# Shaping a minibinder for an Hcp1 family effector

The target is an Hcp1 family type VI secretion system effector.

Target sequence: MSNPAYLWLTDENDSPIIGSCLMPTRTGSIELRAVNHHVWLPTDNNTGKLTGTRLHTPVKIQKEFDRTTPLLFRALCEGRTLRSATLKMYRINEAGLEVEYFNIAMANIKITAITPNLHPAGMTSTHLEDIDFRYETITWIYTEGNIMYRDSWNDRCCAW

Starting binder sequence: HHLSEAELQREREKRQEFEQAWADMQQFKVELQQKLRQYEQRFAEIGMGGASEEELRRYRQLKQDFKEFLAYMPVFKQVLDWFRANF

The predicted pose of the binder on its target:
């Protein structure tokens, strides 16, 4: 049983970009097949010591082709800044119910890449695409206890 | 082989979403072509040396983005063609 994830997007005017998900409570979202992201600290390979401050990379999501595909290409090609992107991750609790457990909230996002991932076996209904989000700010939220941390791509305000 | 009535209805709805998305892509292609022609007409009027460095960078980026979009369109159309053949 996989842990489902969903994405809600808003455009440059903070209006919803409506995805194809019709599941109750998640309507208008984009169902995600994968999420990949890392933030890292450069280190010296010989000593293990830090050589710089943390570096962000785009959040990469994978989704099926759908009605949002041309909208996202427009945002990419026109350099539009999407106001928000909220990713919600769910897990199965002890009662067998899907509950929200981890969220990633991004603000002021540019789409920097859209990449098709063709299914190799000749079934065309399973075409996937990767979307790269370069955010200005990001917040990770663990829902139990509302534990959160905010950071910025170029901002030093979140350094301790 | 056997889809429920609800599953068949969902596949037909997916086809319609792809039809609309394809129409949107075709319109966006026209829009991108028009933007490129506007740059090219302007450069013909003032000469390439009369354009600012930023304007030239925007033009080159737009040309690259259009090339990538055009390469993407037939991949998207392949999915639509499958839906058209089956639903």

All structures and effects described here are computed predictions, untested by experiment.

## Step 1

What happens when the starting binder takes the mutation F76->N in its second helix?

Prediction: It is predicted to bind much worse. Binder F76 rests against target F65 and T69, whereas the variant has no reliable bound pose. A small polar amide is probably a poor substitute for a ring on this largely nonpolar patch. The start remains the parent sequence, on which the next step builds.

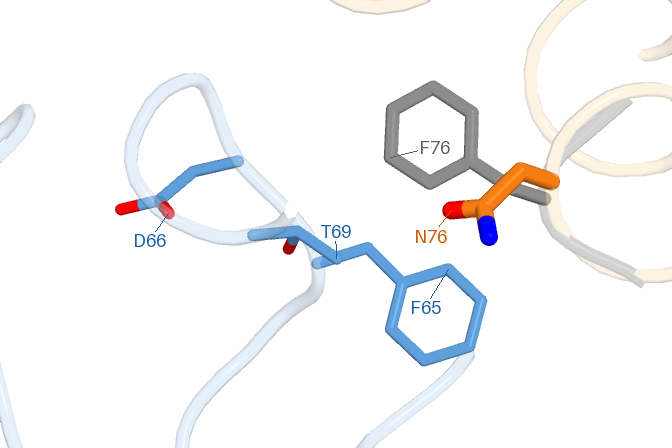
F76->N, overlaid on the parent's pose near target F65, D66 and T69, with the old side chain gray, the new one orange and target residues blue. Only one of the repeated predictions is pictured each time, with dashes for its possible hydrogen bonds; a bond that most other predictions lack is treated as absent in the text.

## Step 2

How does the binder respond to E17->L/E31->Q, which removes two negative charges from its first helix?

Prediction: Predicted affinity is far lower. Binder E17 hydrogen-bonds to target S20, and binder E31 forms a salt bridge with target R74, though near the like-charged E78. Leucine cannot make that hydrogen bond, nor glutamine the salt bridge. Either loss could matter, but the variant cannot be placed with confidence. The parent sequence stays.

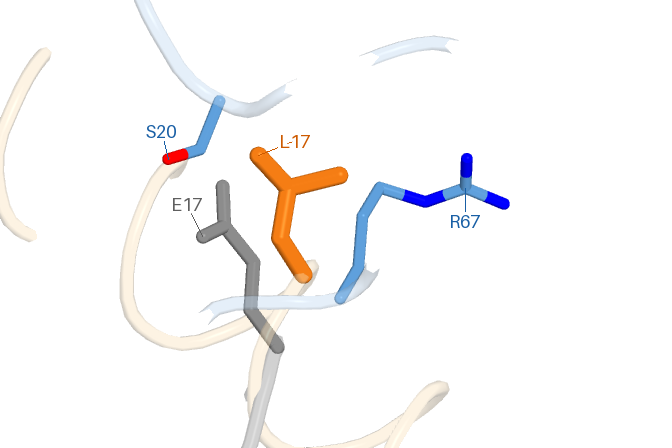
E17->L beside target S20 and R67.

## Step 3

What follows from F28->Y/L32->I, on neighboring turns of the first helix?

Prediction: The predicted effect is strongly negative, and the pair is dropped. Binder F28 lies against target F73, R74 and C77, and binder L32 also meets C77. An added hydroxyl and a branch nearer the backbone may fit poorly here, though the variant gives no dependable pose to check.

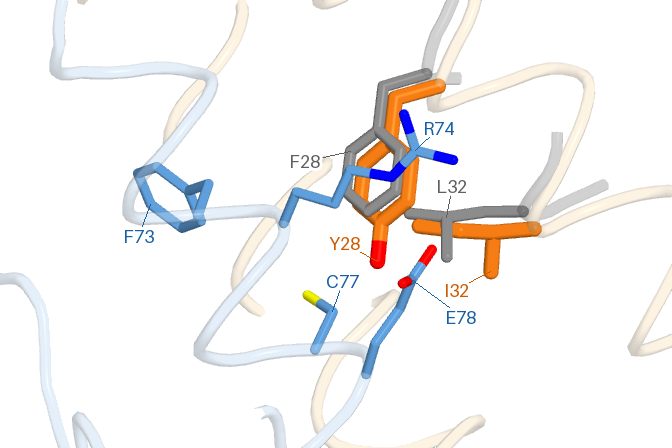
F28->Y/L32->I facing target F73, R74, C77 and E78.

## Step 4

Both positions stay hydrophobic in V75->M/F76->V. How does the second helix take this?

Prediction: The variant is predicted to bind worse and is set aside. Binder V75 contacts target F65 and L118, while binder F76 covers target F65 and T69. The new arrangement is uncertain. As in step 1, losing the ring is a plausible cause, but the longer methionine may contribute.

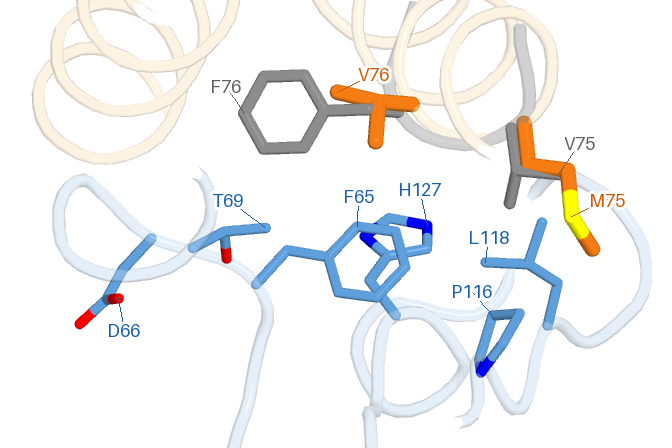
V75->M/F76->V among target F65, T69, P116, L118 and H127.

## Step 5

What does F28->L do on its own?

Prediction: Predicted affinity is much higher. Binder L28 retains the contacts with target F73 and R74 and gives up the one with C77. The gain probably comes from fit: a smaller, flexible hydrophobic side chain may let the first helix settle more comfortably than a rigid ring does. This becomes the parent sequence.

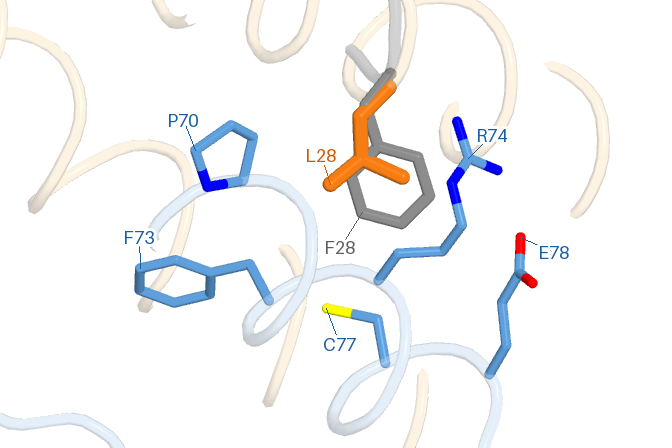
F28->L with target P70, F73, R74 and C77.

## Step 6

Where does L28->E/E31->Q lead, moving a negative charge along the first helix?

Prediction: The modelled interface deteriorates sharply, leaving no trustworthy pose. Binder L28 covers target F73 and R74. Glutamate could in principle pair with the arginine, but burying a charge beside phenylalanine is probably costly. Binder Q31 also cannot keep the salt bridge to target R74. Neither mutation is kept.

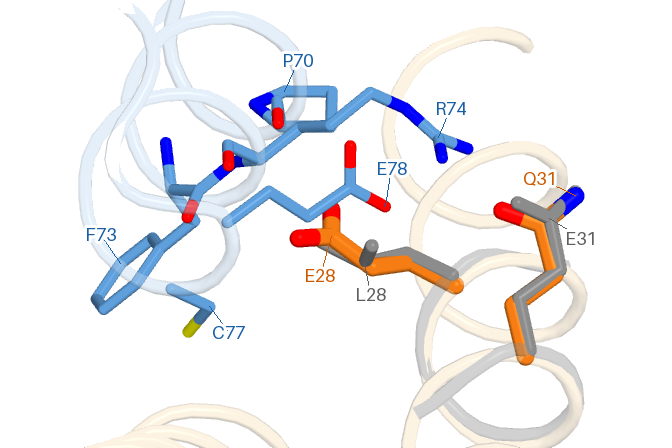
L28->E/E31->Q, overlaid on the parent's pose near target F73, R74 and E78.

## Step 7

What comes of R10->N/L28->F, both in the first helix?

Prediction: This variant is predicted to bind far worse. Binder position 10 only grazes target L22 with either residue. Binder F28 meets target R74, C77 and E78, without leucine's contact with F73. Given step 5, the returning ring is the likelier cause. The parent sequence stands.

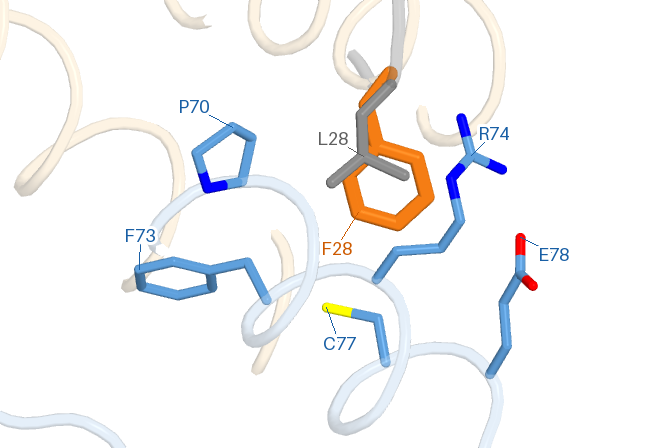
L28->F alongside target F73, R74, C77 and E78.

## Step 8

How does D65->G/Y72->M play out in the second helix?

Prediction: Predicted affinity is about the same, so the parent sequence stays. Binder M72 keeps contact with target F65, F73, P116 and E129, but loses tyrosine's contacts with T69 and I114 and its hydrogen bond to E129. Binder G65 only brushes target C77, which aspartate leaned on. A new hydrogen bond from binder Q61 to the backbone of target L76 may offset these losses.

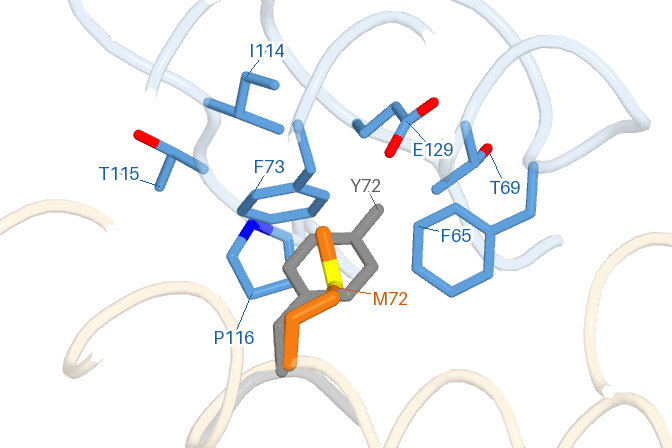
Y72->M amid target F65, F73, I114, P116 and E129.

## Step 9

And with serine in place of that glycine, as D65->S/Y72->M?

Prediction: The predicted effect is again neutral, and the pair is not adopted. Binder S65 preserves the contact with target C77, while binder M72 and Q61 behave as in step 8. Methionine seems long enough to cover much of tyrosine's patch, although the mutations at position 65 could mask a cost.

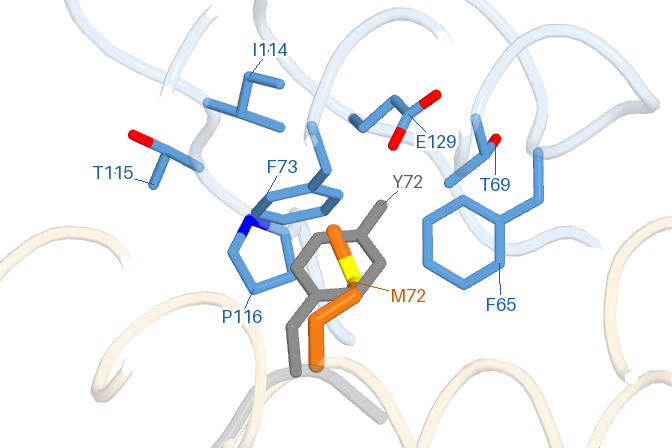
Y72->M with target F65, T69, F73, P116 and E129.

## Step 10

What should we expect from L28->Q/L62->M, with a mutation in each helix?

Prediction: Predicted affinity is much lower, and the parent sequence is retained. Binder L28 sits on target F73 and R74, and binder L62 on target C77; the variant has no convincing placement. Together with step 6, this suggests that position 28 needs a nonpolar side chain, though neither step changes it alone.

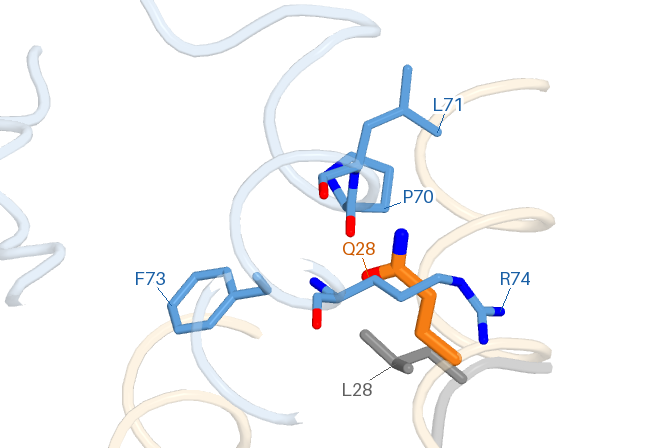
L28->Q, overlaid on the parent's pose near target P70, L71, F73 and R74.

## Step 11

Neither position in E68->G/F83->Y has a consistent target contact. What do these second-helix mutations do?

Prediction: The variant is predicted to bind better and becomes the parent sequence. Binder G68 still has no steady partner, and binder Y83 just reaches target S125. A hydroxyl may suit that polar edge, but such a faint contact does not explain the gain, and neither mutation can be credited separately.

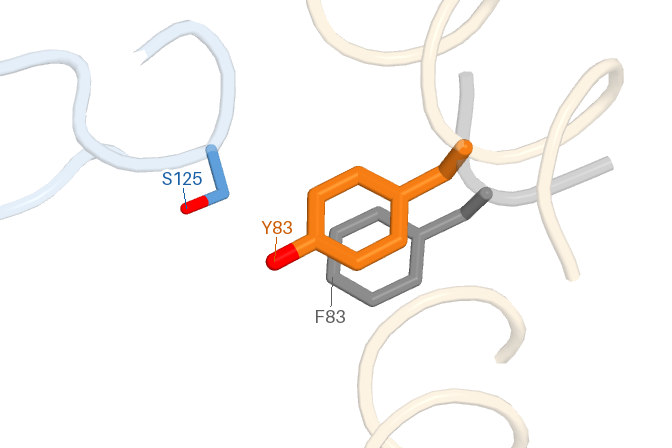
F83->Y next to target S125.

## Step 12

How does K35->N/D65->W fare, shortening a side chain in the first helix and enlarging one in the second?

Prediction: The modelled interface deteriorates greatly. Binder K35 forms a salt bridge with target E78, which asparagine scarcely reaches. Binder W65 adds target L76 to the existing contact with C77. The lost charge pair, the tryptophan's bulk or both may be responsible. Both mutations are discarded.

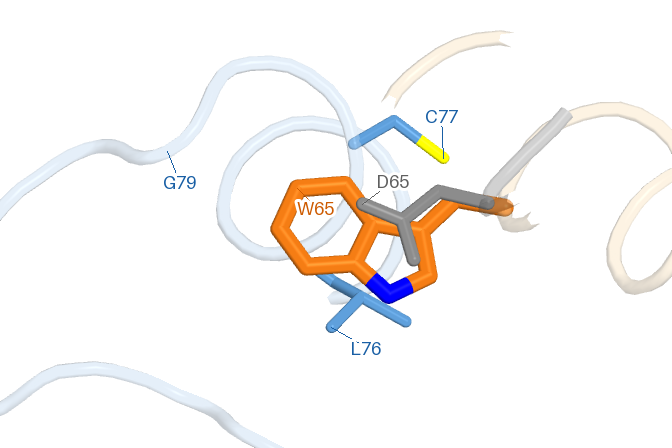
D65->W by target L76, C77 and G79.

## Step 13

What happens when F18->L/D65->G trims a side chain in each helix?

Prediction: The modelled interface improves. Binder L18 keeps the contact with target F65 and adds D66, while binder G65 only skims target L76 and C77. Elsewhere, binder K14 gains a hydrogen bond to the backbone of target F65, binder M25 shifts from target F73 to T69, and binder E31 no longer sits near the like-charged target E78. Less bulk may let the helices reseat. Both mutations enter the parent sequence.

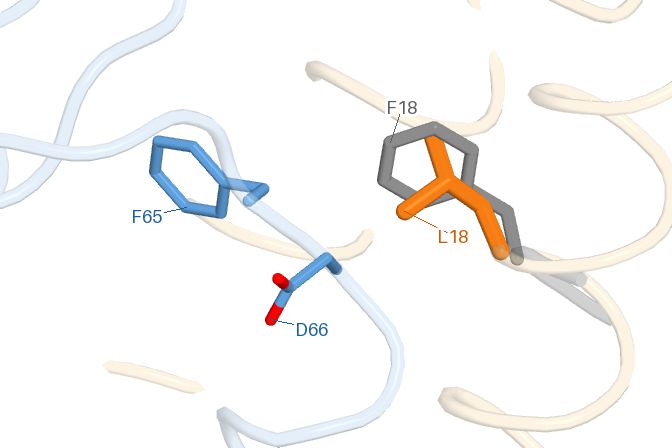
F18->L against target F65 and D66.

## Step 14

What is the effect of E17->R/L62->F, a charge reversal in the first helix and a new ring in the second?

Prediction: Predicted affinity is essentially unchanged. Binder R17 lacks glutamate's hydrogen bonds to target S20 and the R67 backbone, but also avoids its like-charge pairing with D66. Binder F62 extends the contact with target C77 to E78. Gains and losses may cancel, and the parent sequence stays.

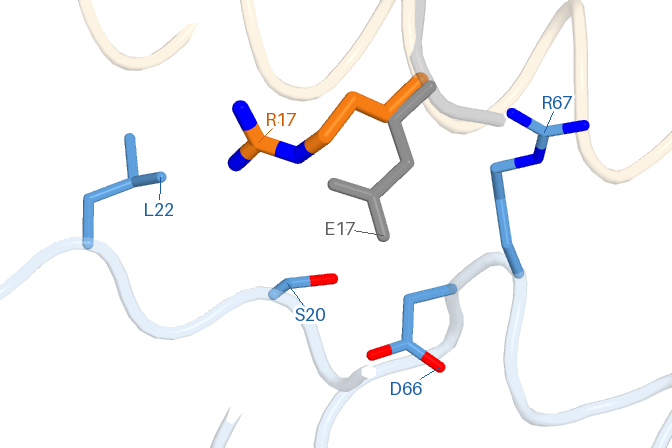
E17->R near target S20, L22, D66 and R67.

## Step 15

Suppose the first helix gains a tyrosine and the second gives one up. How does A21->Y/Y72->V do?

Prediction: The predicted effect is strongly negative, so the pair is dropped. Binder V72 reaches only target F73 and P116, losing F65, I114, T115 and the hydrogen bond to E129. Binder Y21 trades alanine's contact with target P70 for D66 and R67, bonding to the R67 backbone, while binder E17 loses its hydrogen bonds. Valine may be too short, and the new tyrosine may displace its neighbor.

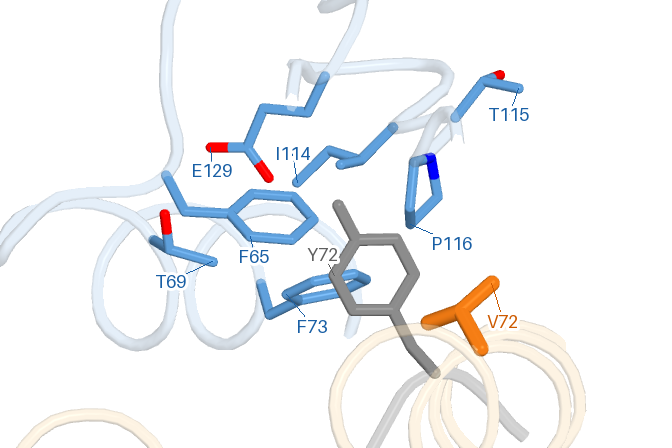
Y72->V facing target F65, F73, I114, T115, P116 and E129.

## Step 16

What does K35->Y/Y83->H do at opposite ends of the interface?

Prediction: The variant is predicted to bind about equally well and is not carried forward. Binder Y35 touches target E78 without lysine's salt bridge, but also removes a positive charge near target R74 and R80. Binder H83 keeps the contact with target T124. A new salt bridge between binder D24 and target R67 may help balance the exchange.

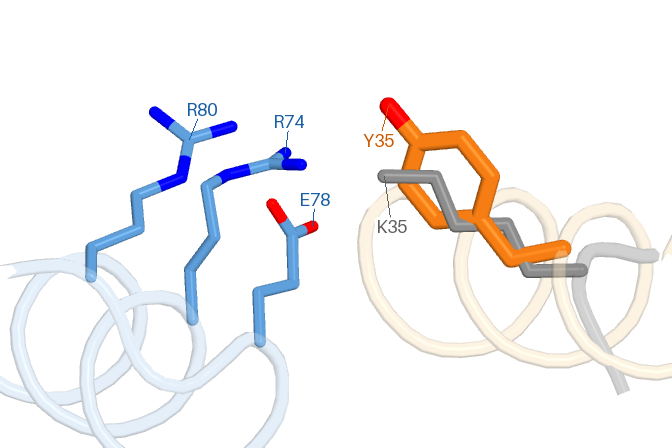
K35->Y among target R74, E78 and R80.

## Step 17

How does the binder take K14->S/L62->Y, in its first and second helices respectively?

Prediction: Predicted affinity is lower. Binder K14 makes a salt bridge with target E64 and a hydrogen bond to the F65 backbone; serine holds neither. Binder Y62 meets target E78 instead of C77. Since a ring at position 62 appears tolerated in step 14, losing lysine's reach and charge is the likelier cause. The parent sequence holds.

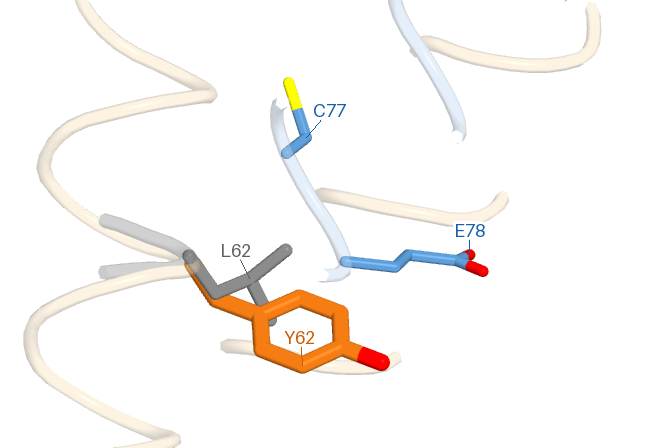
L62->Y beside target C77 and E78.

## Step 18

What results from the single mutation L18->P in the first helix?

Prediction: The predicted effect is negative, and leucine stays. Binder P18 loses the contacts with target F65 and D66. Nearby, binder K14 and E17 lose hydrogen bonds to target F65 and S20, and binder A21 leaves target P70. Proline lacks the backbone hydrogen that a helix uses for bonding, so local distortion could explain these wider losses.

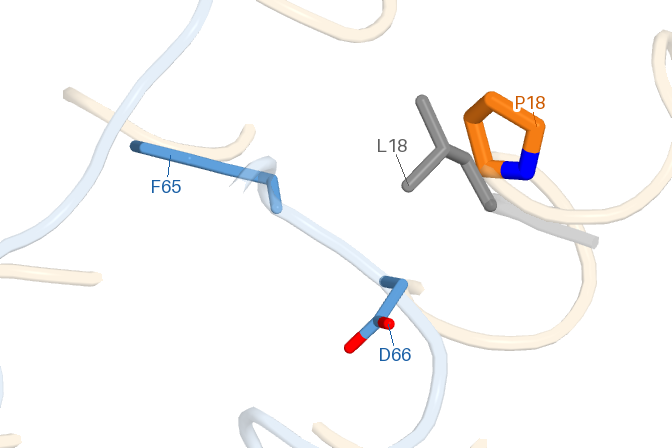
L18->P with target F65 and D66.

## What the predictions favor

The best design overall comes from step 13. It carries F18->L/F28->L/D65->G/E68->G/F83->Y and is predicted to bind far better than the start, with a confidently modelled interface.

Final binder sequence: HHLSEAELQREREKRQELEQAWADMQQLKVELQQKLRQYEQRFAEIGMGGASEEELRRYRQLKQGFKGFLAYMPVFKQVLDWYRANF

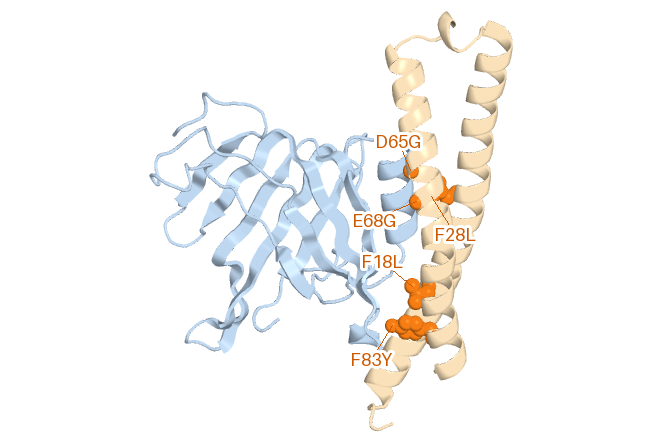
The final complex, with the target pale blue, the binder pale orange and side chains that differ from the start as orange spheres.

The predictions favor a hydrophobic face spanning both binder helices. The clearest preference is leucine at binder position 28, against target P70, F73 and R74. Binder L18, Y72, F76 and V79 surround target F65, while binder W82 and Y83 extend the interface to target T124. Position 76 appears to need its large nonpolar ring, and position 72 a long side chain such as tyrosine or methionine.

Around this core, the favored design pairs binder K14, E31 and K35 with the oppositely charged target E64, R74 and E78, and binder E17 hydrogen-bonds to target S20. Binder positions 17 and 35 seem replaceable when other contacts compensate, and a small residue suits position 65.

The predictions argue against a ring at binder position 28 and proline at 18, and against a small polar residue at 76. With less certainty, because the mutations come in pairs, they also disfavor polarity at 28, short side chains at 14 and 72, and bulk at 21 and 65.